Scientist: The target is a DUF2536 domain-containing protein from Bacillales: MKEFTVCYTFDHEIITEKMIKELDVNKEDVEQEVVEMMERNKYFIVKNDQGNYIINSYLVRFVRIINERILVK

The starting binder is an antibody Fv: VH: EVQLQQSGPGLVKPSQTLSLTCAISGDSISNSRFRWNWIRQSPSRGLEWLGRTLIKGGVINDYAVSVKSRITINPDTSKNQFSLQLNSVTPEDTAVYYCARVPSGVLPGEAGFGFDVWGQGTMVTVSS VL: QAVVTQPASVSGSPGQSITISCTGTSSDLGDYLIFSWYQQHPGKAPKLIIYEDDKRPSGISYRFSGSKSGNTASLTISGLQAEDEANYYCSSYLKGYSFGGGTKVTVL

Folding the sequences together gives this model.
Amino acid sequence: MKEFTVCYTFDHEIITEKMIKELDVNKEDVEQEVVEMMERNKYFIVKNDQGNYIINSYLVRFVRIINERILVK
Amino acid sequence: EVQLQQSGPGLVKPSQTLSLTCAISGDSISNSRFRWNWIRQSPSRGLEWLGRTLIKGGVINDYAVSVKSRITINPDTSKNQFSLQLNSVTPEDTAVYYCARVPSGVLPGEAGFGFDVWGQGTMVTVSS
Amino acid sequence: QAVVTQPASVSGSPGQSITISCTGTSSDLGDYLIFSWYQQHPGKAPKLIIYEDDKRPSGISYRFSGSKSGNTASLTISGLQAEDEANYYCSSYLKGYSFGGGTKVTVL
Repeated sequence: MKEFTVCYTFDHEIITEKMIKELDVNKEDVEQEVVEMMERNKYFIVKNDQGNYIINSYLVRFVRIINERILVK
Repeated sequence: EVQLQQSGPGLVKPSQTLSLTCAISGDSISNSRFRWNWIRQSPSRGLEWLGRTLIKGGVINDYAVSVKSRITINPDTSKNQFSLQLNSVTPEDTAVYYCARVPSGVLPGEAGFGFDVWGQGTMVTVSS
Repeated sequence: QAVVTQPASVSGSPGQSITISCTGTSSDLGDYLIFSWYQQHPGKAPKLIIYEDDKRPSGISYRFSGSKSGNTASLTISGLQAEDEANYYCSSYLKGYSFGGGTKVTVL
């Protein structure tokens, strides 16, 4: 398994989440998932260690995969 | 709508090879977003994952440790299907065999790590 | 390989809520287990009802909910109905899939 850290950047705040995927999933696949999610949903939920965030997709300035690590081979 | 249709013999003699086929409609075996699995179910062992195949740049197979020495799963892109071959069967291999799909989960609403589409099942009895 | 354990049976009356637990290995990798839940009526293939611990596929009643805490997953069926009487299997993913032994749900 792999862990990706997805960074959502707003005007004055950064919110991150972790996504767990199989080993054959690459960064470009996760980027496509986020694009499709934001295109289909005006609001979506990000859960992290600081809480649950309801994100307005139209307020996100950019999204970046800032980390990718192998958890279990 | 994606559907999985199984075919193959329901009776196999001990020491022979169990051979099953799963035909895919409504999707492509070459779609790298999906993993194509075999699972079996018996009263003594319950549900048991056997292995999977996917095509992403090439054929990638993963097999359960319990059957790794005897199992082969092959995709067939021309027929849009995938096969199970299990060698040297014993009565312990008697089960209902299912094929099933797992999405990679990269698209929204896809059931990552979940078997979201199943074949109808094939009862295979291993007996003299 | 992860071993997953679930109770053999759970019962409830119509309209009540029931919860089925599923516990994976308590080893150092327990936090990385990813759970799914399946409903199986007699003579039928299993049907996915919860994936990625707490997510519901399209077409699955919101009476079904999933949760996870550490290496333990829970399936809750609220507003119990006669049609919910079936076997329920949890599955965990780590390097491959492991299935629990199944839980027979009886509606009294």

Let's number each chain sequentially, with H: and L: for the heavy and light chains and no prefix for the target. What does the site look like?

Colleague: Acidic E22 and D24, in a loop, and D29, in a helix, meet basic heavy-chain residues. CDR-H3 covers I20 and K21 on a strand and reaches helical E36 and M37, while the light chain lies against M1, L71 and V72. All structures and binding effects here are computed, not measured.

Scientist: What happens in the first round, with H:R35K in CDR-H1?

Colleague: It is predicted to stabilize the complex and is carried forward. Lysine keeps arginine's salt bridges to E22 and D24 and also rests against E22, while H:L54 gains contact with D24. The smaller charged group may let the acidic loop sit closer.

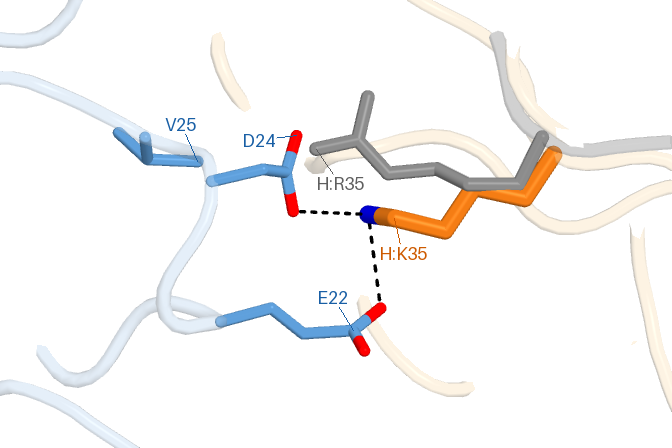
H:R35K beside E22, D24 and V25, with the old side chain gray, the new one orange and target residues blue. These views use one predicted model apiece and draw its polar contacts as dashes; a bond that most other predictions lack is treated as absent in the text.

Scientist: And H:F113V, in CDR-H3?

Colleague: That is expected to hurt badly. Phenylalanine spans M1, I20, K21 and E22, and with valine no reliable binding arrangement emerges. A short, branched side chain probably cannot cover that surface.

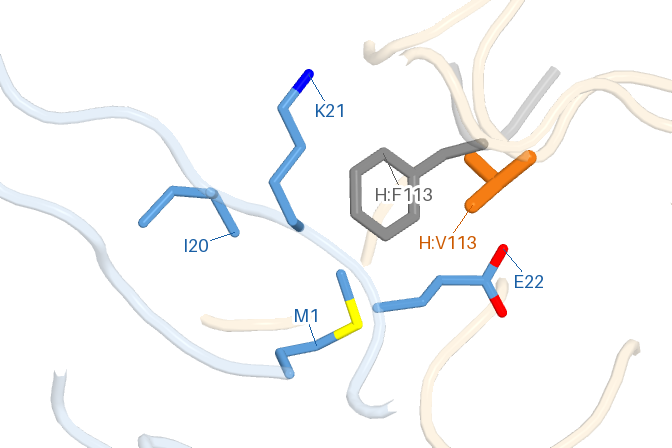
H:F113V with M1, I20, K21 and E22.

Scientist: What about H:R52D in CDR-H2 together with H:G105M in CDR-H3?

Colleague: The pair is computed to be unfavorable. H:R52 formed a salt bridge with E22, and the H:G105 backbone hydrogen-bonded to K21. Now the antibody sits differently, with methionine against V60 and R61 and aspartate lacking a consistent partner. This round cannot separate the two changes.

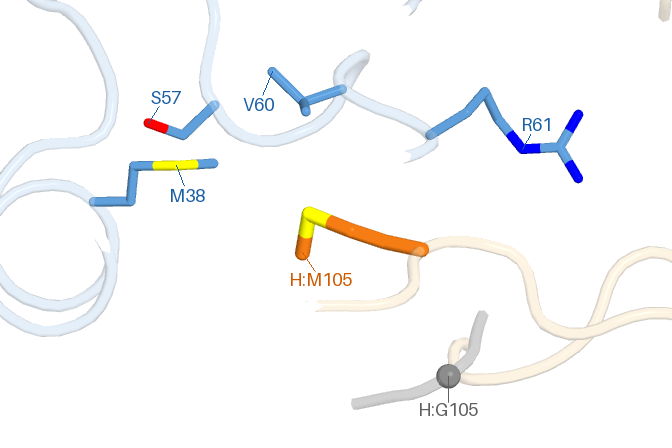
H:G105M near M38, S57, V60 and R61, with the old binder overlaid on the new pose.

Scientist: How does H:F113L fare?

Colleague: It is predicted to be harmful. Leucine still reaches E22 but gives up M1, I20 and K21, suggesting that hydrophobicity alone does not replace the broad, flat ring.

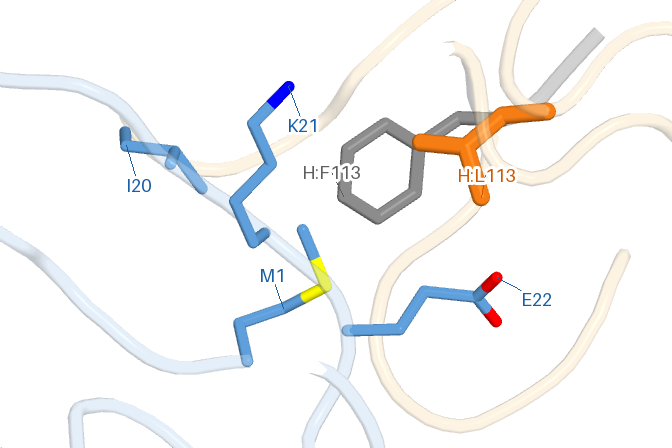
H:F113L with M1, I20, K21 and E22.

Scientist: Suppose H:K56Q, in CDR-H2, comes with H:F113H?

Colleague: Together they are predicted to destabilize the complex greatly, leaving its geometry uncertain. H:K56 had a salt bridge to D29 and a hydrogen bond to the D24 backbone. Glutamine lacks the charge, and histidine is smaller and more polar than phenylalanine, so either could contribute.

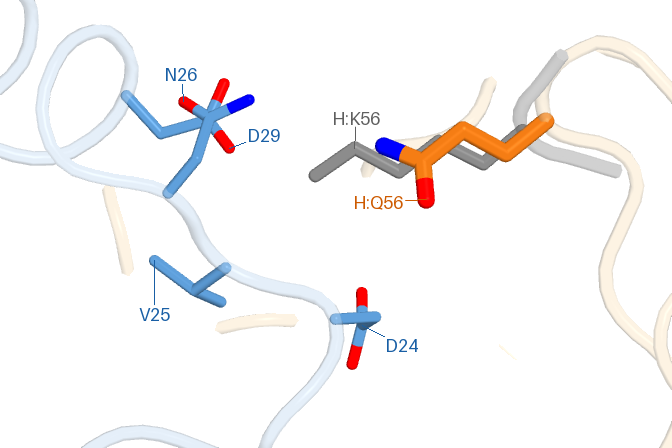
H:K56Q near D24, V25, N26 and D29, with the variant overlaid on the earlier pose.

Scientist: What does H:K56H do?

Colleague: It is expected to hurt. Histidine only grazes D24, losing both the hydrogen bond and the D29 salt bridge. Contacts of H:L107 with E36 and L:Y93 with E22 loosen too. Lysine's reach and charge seem to suit this spot better than a short, mostly neutral ring.

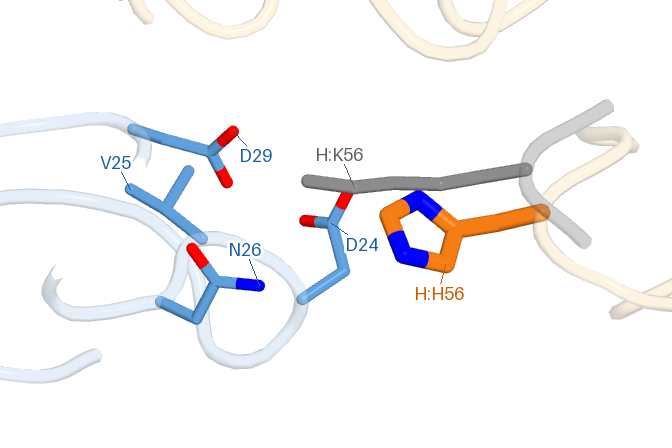
H:K56H with D24, V25, N26 and D29.

Scientist: And H:R52D by itself?

Colleague: That is predicted to be very damaging, more so than alongside H:G105M. No dependable placement remains. Replacing E22's salt-bridge partner with another acid probably turns attraction into repulsion.

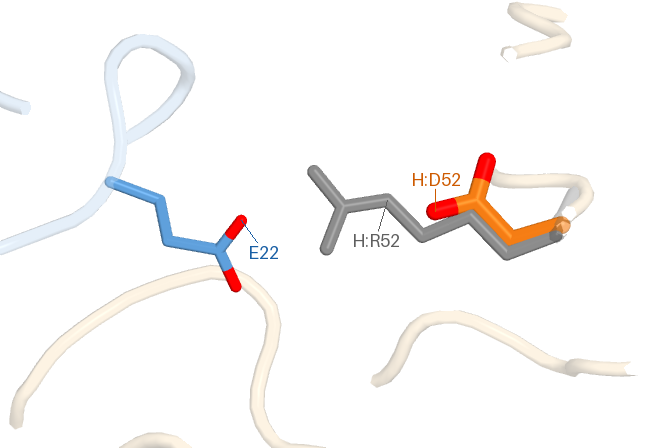
H:R52D near E22, with the variant overlaid on the earlier pose.

Scientist: What comes of L:K95L, in CDR-L3?

Colleague: It is computed to be unfavorable. Lysine lay against V72, and although leucine might seem a natural neighbor for valine, the variant's placement is uncertain. The contacts do not explain why.

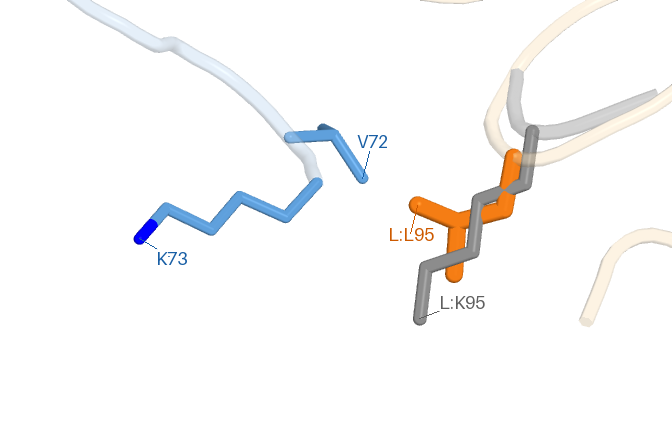
L:K95L with V72 and K73.

Scientist: How about L:D54N, in CDR-L2?

Colleague: It is predicted to be harmless, with no gain. Aspartate only brushed K47, and asparagine has no consistent contact, so there was probably little to lose. The best design so far still carries only H:R35K.

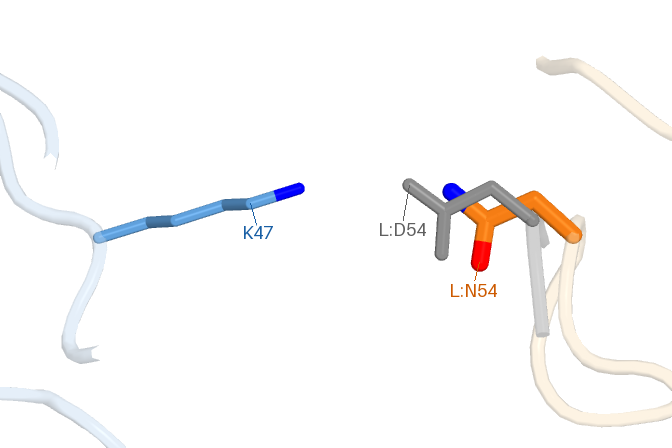
L:D54N with K47.

Scientist: What if H:P108I and H:F113Y are combined in CDR-H3?

Colleague: They are expected to hurt severely. Proline sat against E36 and M37, and phenylalanine against the patch around I20, but the variant has no convincing fit. Isoleucine may alter the loop's shape, while tyrosine adds a hydroxyl. Neither can be singled out here.

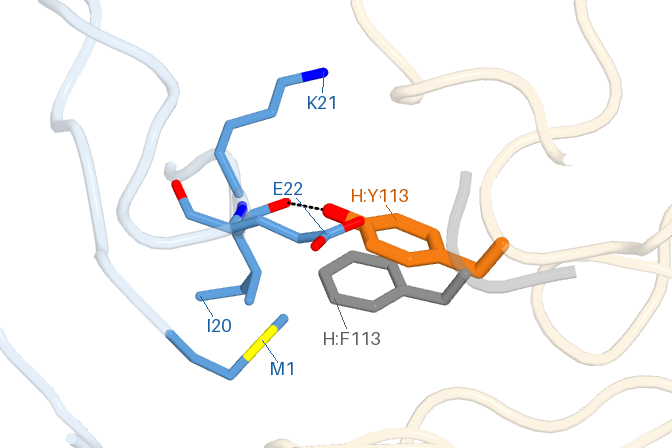
H:F113Y with M1, I20, K21 and E22.

Scientist: And reverting with H:K35R while adding H:S104D in CDR-H3?

Colleague: That is predicted to destabilize the complex. Arginine keeps both salt bridges but loses lysine's packing against E22. Serine skimmed K21, D24 and V25, and aspartate skims only K21 and V25, though the H:P108 backbone gains a hydrogen bond to R40. Given the first round, the reversion alone could explain the result.

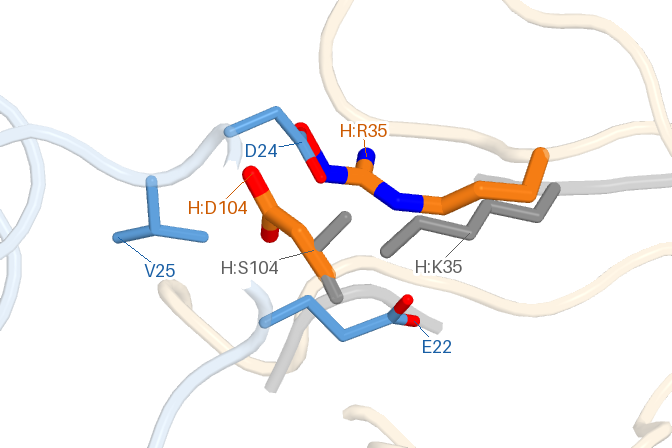
H:K35R and H:S104D with E22, D24 and V25.

Scientist: What does H:F113Y do alone?

Colleague: It is predicted to be highly damaging. One added hydroxyl is enough to leave no reliable arrangement, perhaps because it lacks room or a hydrogen-bond partner among M1, I20, K21 and E22. The earlier pairing therefore says little about H:P108I.

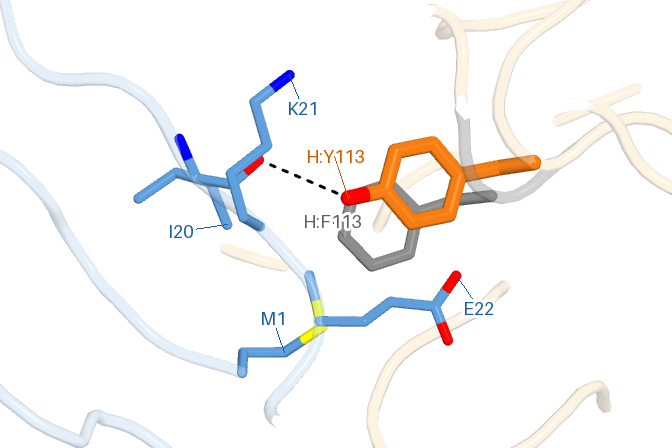
H:F113Y beside M1, I20, K21 and E22.

Scientist: How does H:R52G turn out?

Colleague: It is computed to be strongly unfavorable, with no trustworthy placement. Glycine removes the E22 salt bridge without adding an acid, so losing arginine appears costly even without repulsion. Extra backbone flexibility may also contribute.

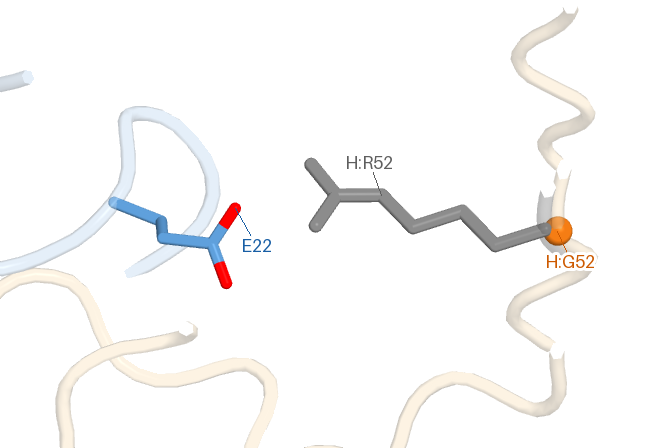
H:R52G near E22, with the variant overlaid on the earlier pose.

Scientist: What about L:Y93H, in CDR-L3?

Colleague: It is predicted to be tolerated, about level with the best design so far, and is not kept. Like tyrosine, histidine lies against M1 and E22 and hydrogen-bonds to E22, so either polar ring seems to serve. L:K95 gains a hydrogen bond to the K73 backbone, without evident net benefit.

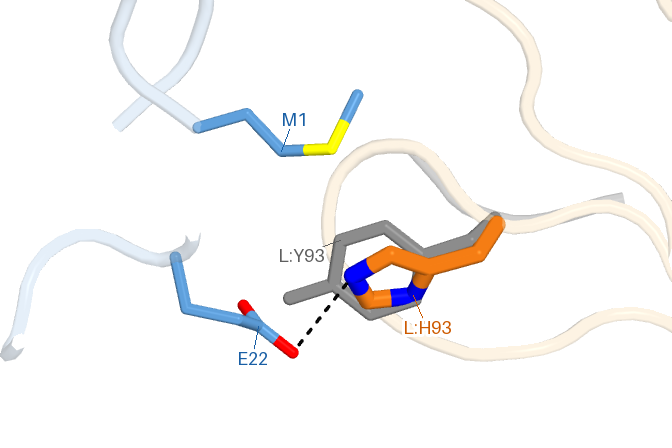
L:Y93H with M1 and E22.

Scientist: And L:K95T?

Colleague: That is expected to neither help nor hurt, so lysine stays. Where lysine rested on V72, threonine only brushes V72 and K73, and L:Y93 loses its packing against E22. Positive charge seems dispensable here, and the contrast with leucine may reflect a preference for polar side chains.

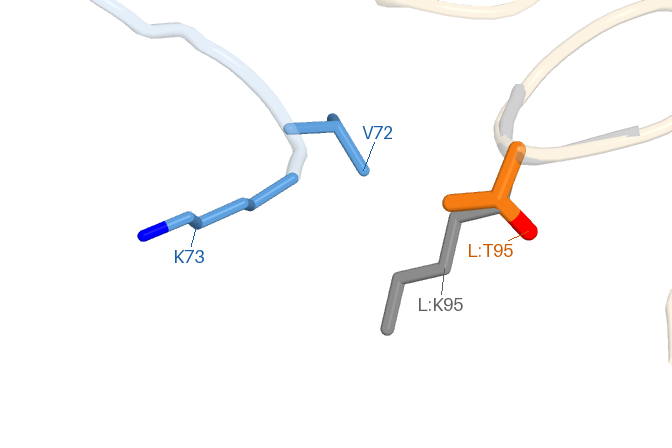
L:K95T with V72 and K73.

Scientist: What happens with H:L107R, in CDR-H3?

Colleague: It is predicted to stabilize the complex greatly, and joins H:R35K in the best design so far. Leucine simply lay against E36. Arginine keeps that contact and adds a salt bridge, while H:P108 gains contact with E33. Pairing with the acidic helix apparently outweighs the like charge of nearby R40.

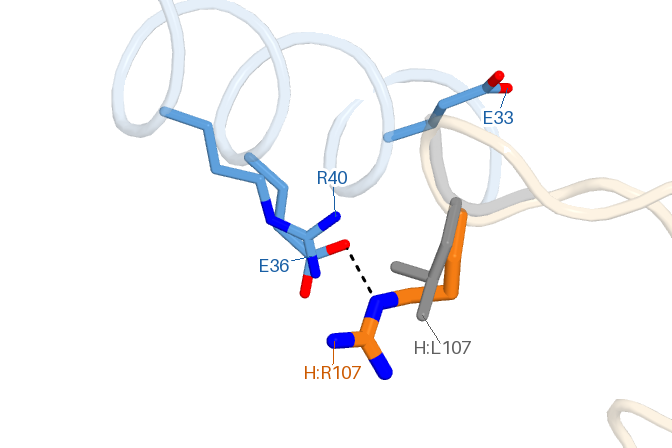
H:L107R with E33, E36 and R40.

Scientist: How do H:P108K and H:F113M fare together?

Colleague: They are predicted to be very harmful. Proline contacted E33, E36 and M37, with a backbone hydrogen bond to R40, whereas lysine just grazes N41. Methionine retains M1 and E22 but loses I20 and K21, and H:R107 no longer rests against E36. Both patches suffer, and neither change can take all the blame.

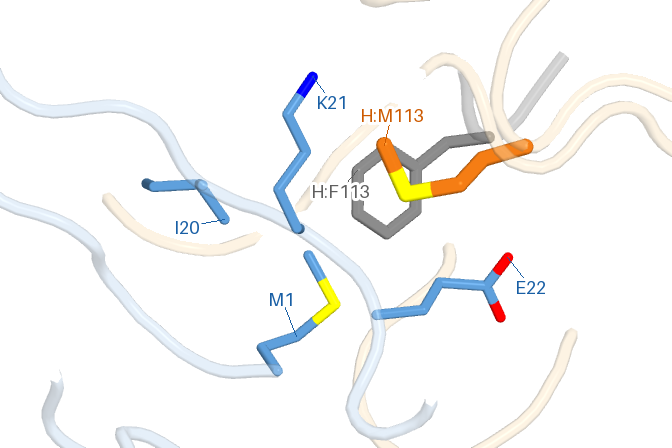
H:F113M with M1, I20, K21 and E22.

Scientist: And L:L94S with L:K95R, in CDR-L3?

Colleague: The pair is predicted to be advantageous and is kept. Leucine sat against V72, while serine only skims M1 and V72. Arginine preserves lysine's V72 contact and hydrogen-bonds to the K73 backbone, and L:Y32 gains contacts with M1 and I20. The light chain may settle more closely, but neither change is isolated.

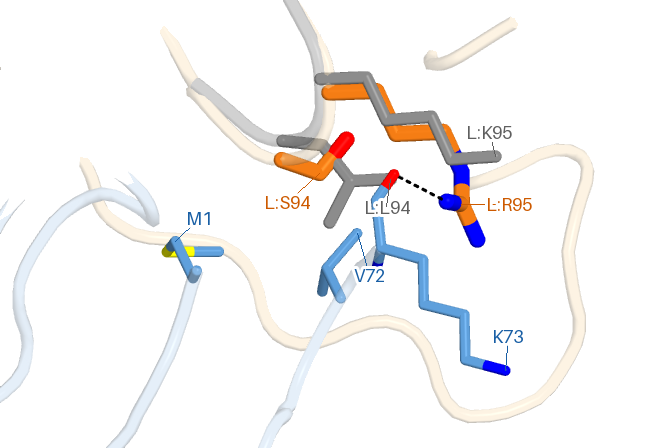
L:K95R and L:L94S with M1, V72 and K73.

Scientist: Which design comes out best overall?

Colleague: The one carrying H:R35K, H:L107R, L:L94S and L:K95R. It is computed to be far more favorable than the start, with a confidently modelled interface. Its sequence is: VH: EVQLQQSGPGLVKPSQTLSLTCAISGDSISNSRFKWNWIRQSPSRGLEWLGRTLIKGGVINDYAVSVKSRITINPDTSKNQFSLQLNSVTPEDTAVYYCARVPSGVRPGEAGFGFDVWGQGTMVTVSS VL: QAVVTQPASVSGSPGQSITISCTGTSSDLGDYLIFSWYQQHPGKAPKLIIYEDDKRPSGISYRFSGSKSGNTASLTISGLQAEDEANYYCSSYSRGYSFGGGTKVTVL

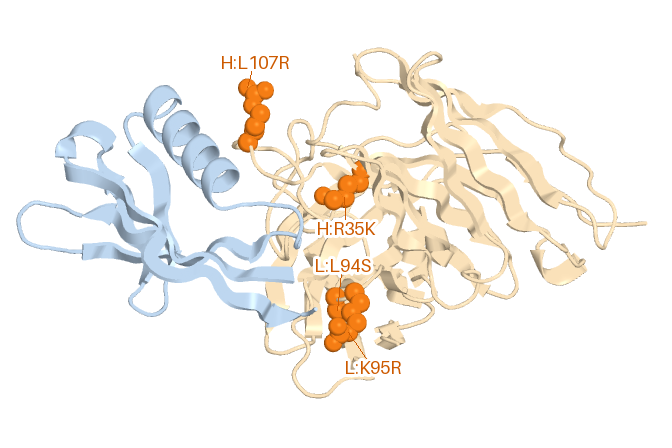
The whole final complex, with the target pale blue, the binder pale orange and side chains that differ from the start as orange spheres.

Scientist: So what does this target want from a binder?

Colleague: The predictions favor long, positive side chains facing its acids: H:K35 at E22 and D24, H:R52 at E22, H:K56 at D24 and D29, and H:R107 at E36. Shape matters as well as charge, since lysine is preferred to arginine at H:35.

They also favor phenylalanine at H:113, across M1, I20, K21 and E22. H:P108 fits against the helix, although its own contribution is never isolated. The light chain allows more choice, with a hydrogen-bonding ring at L:93 and a polar residue at L:95, best as arginine paired with serine at L:94.

On these predictions, avoid removing or reversing the charge at H:52, putting histidine at H:56 or leucine at L:95, and replacing H:F113, even with tyrosine.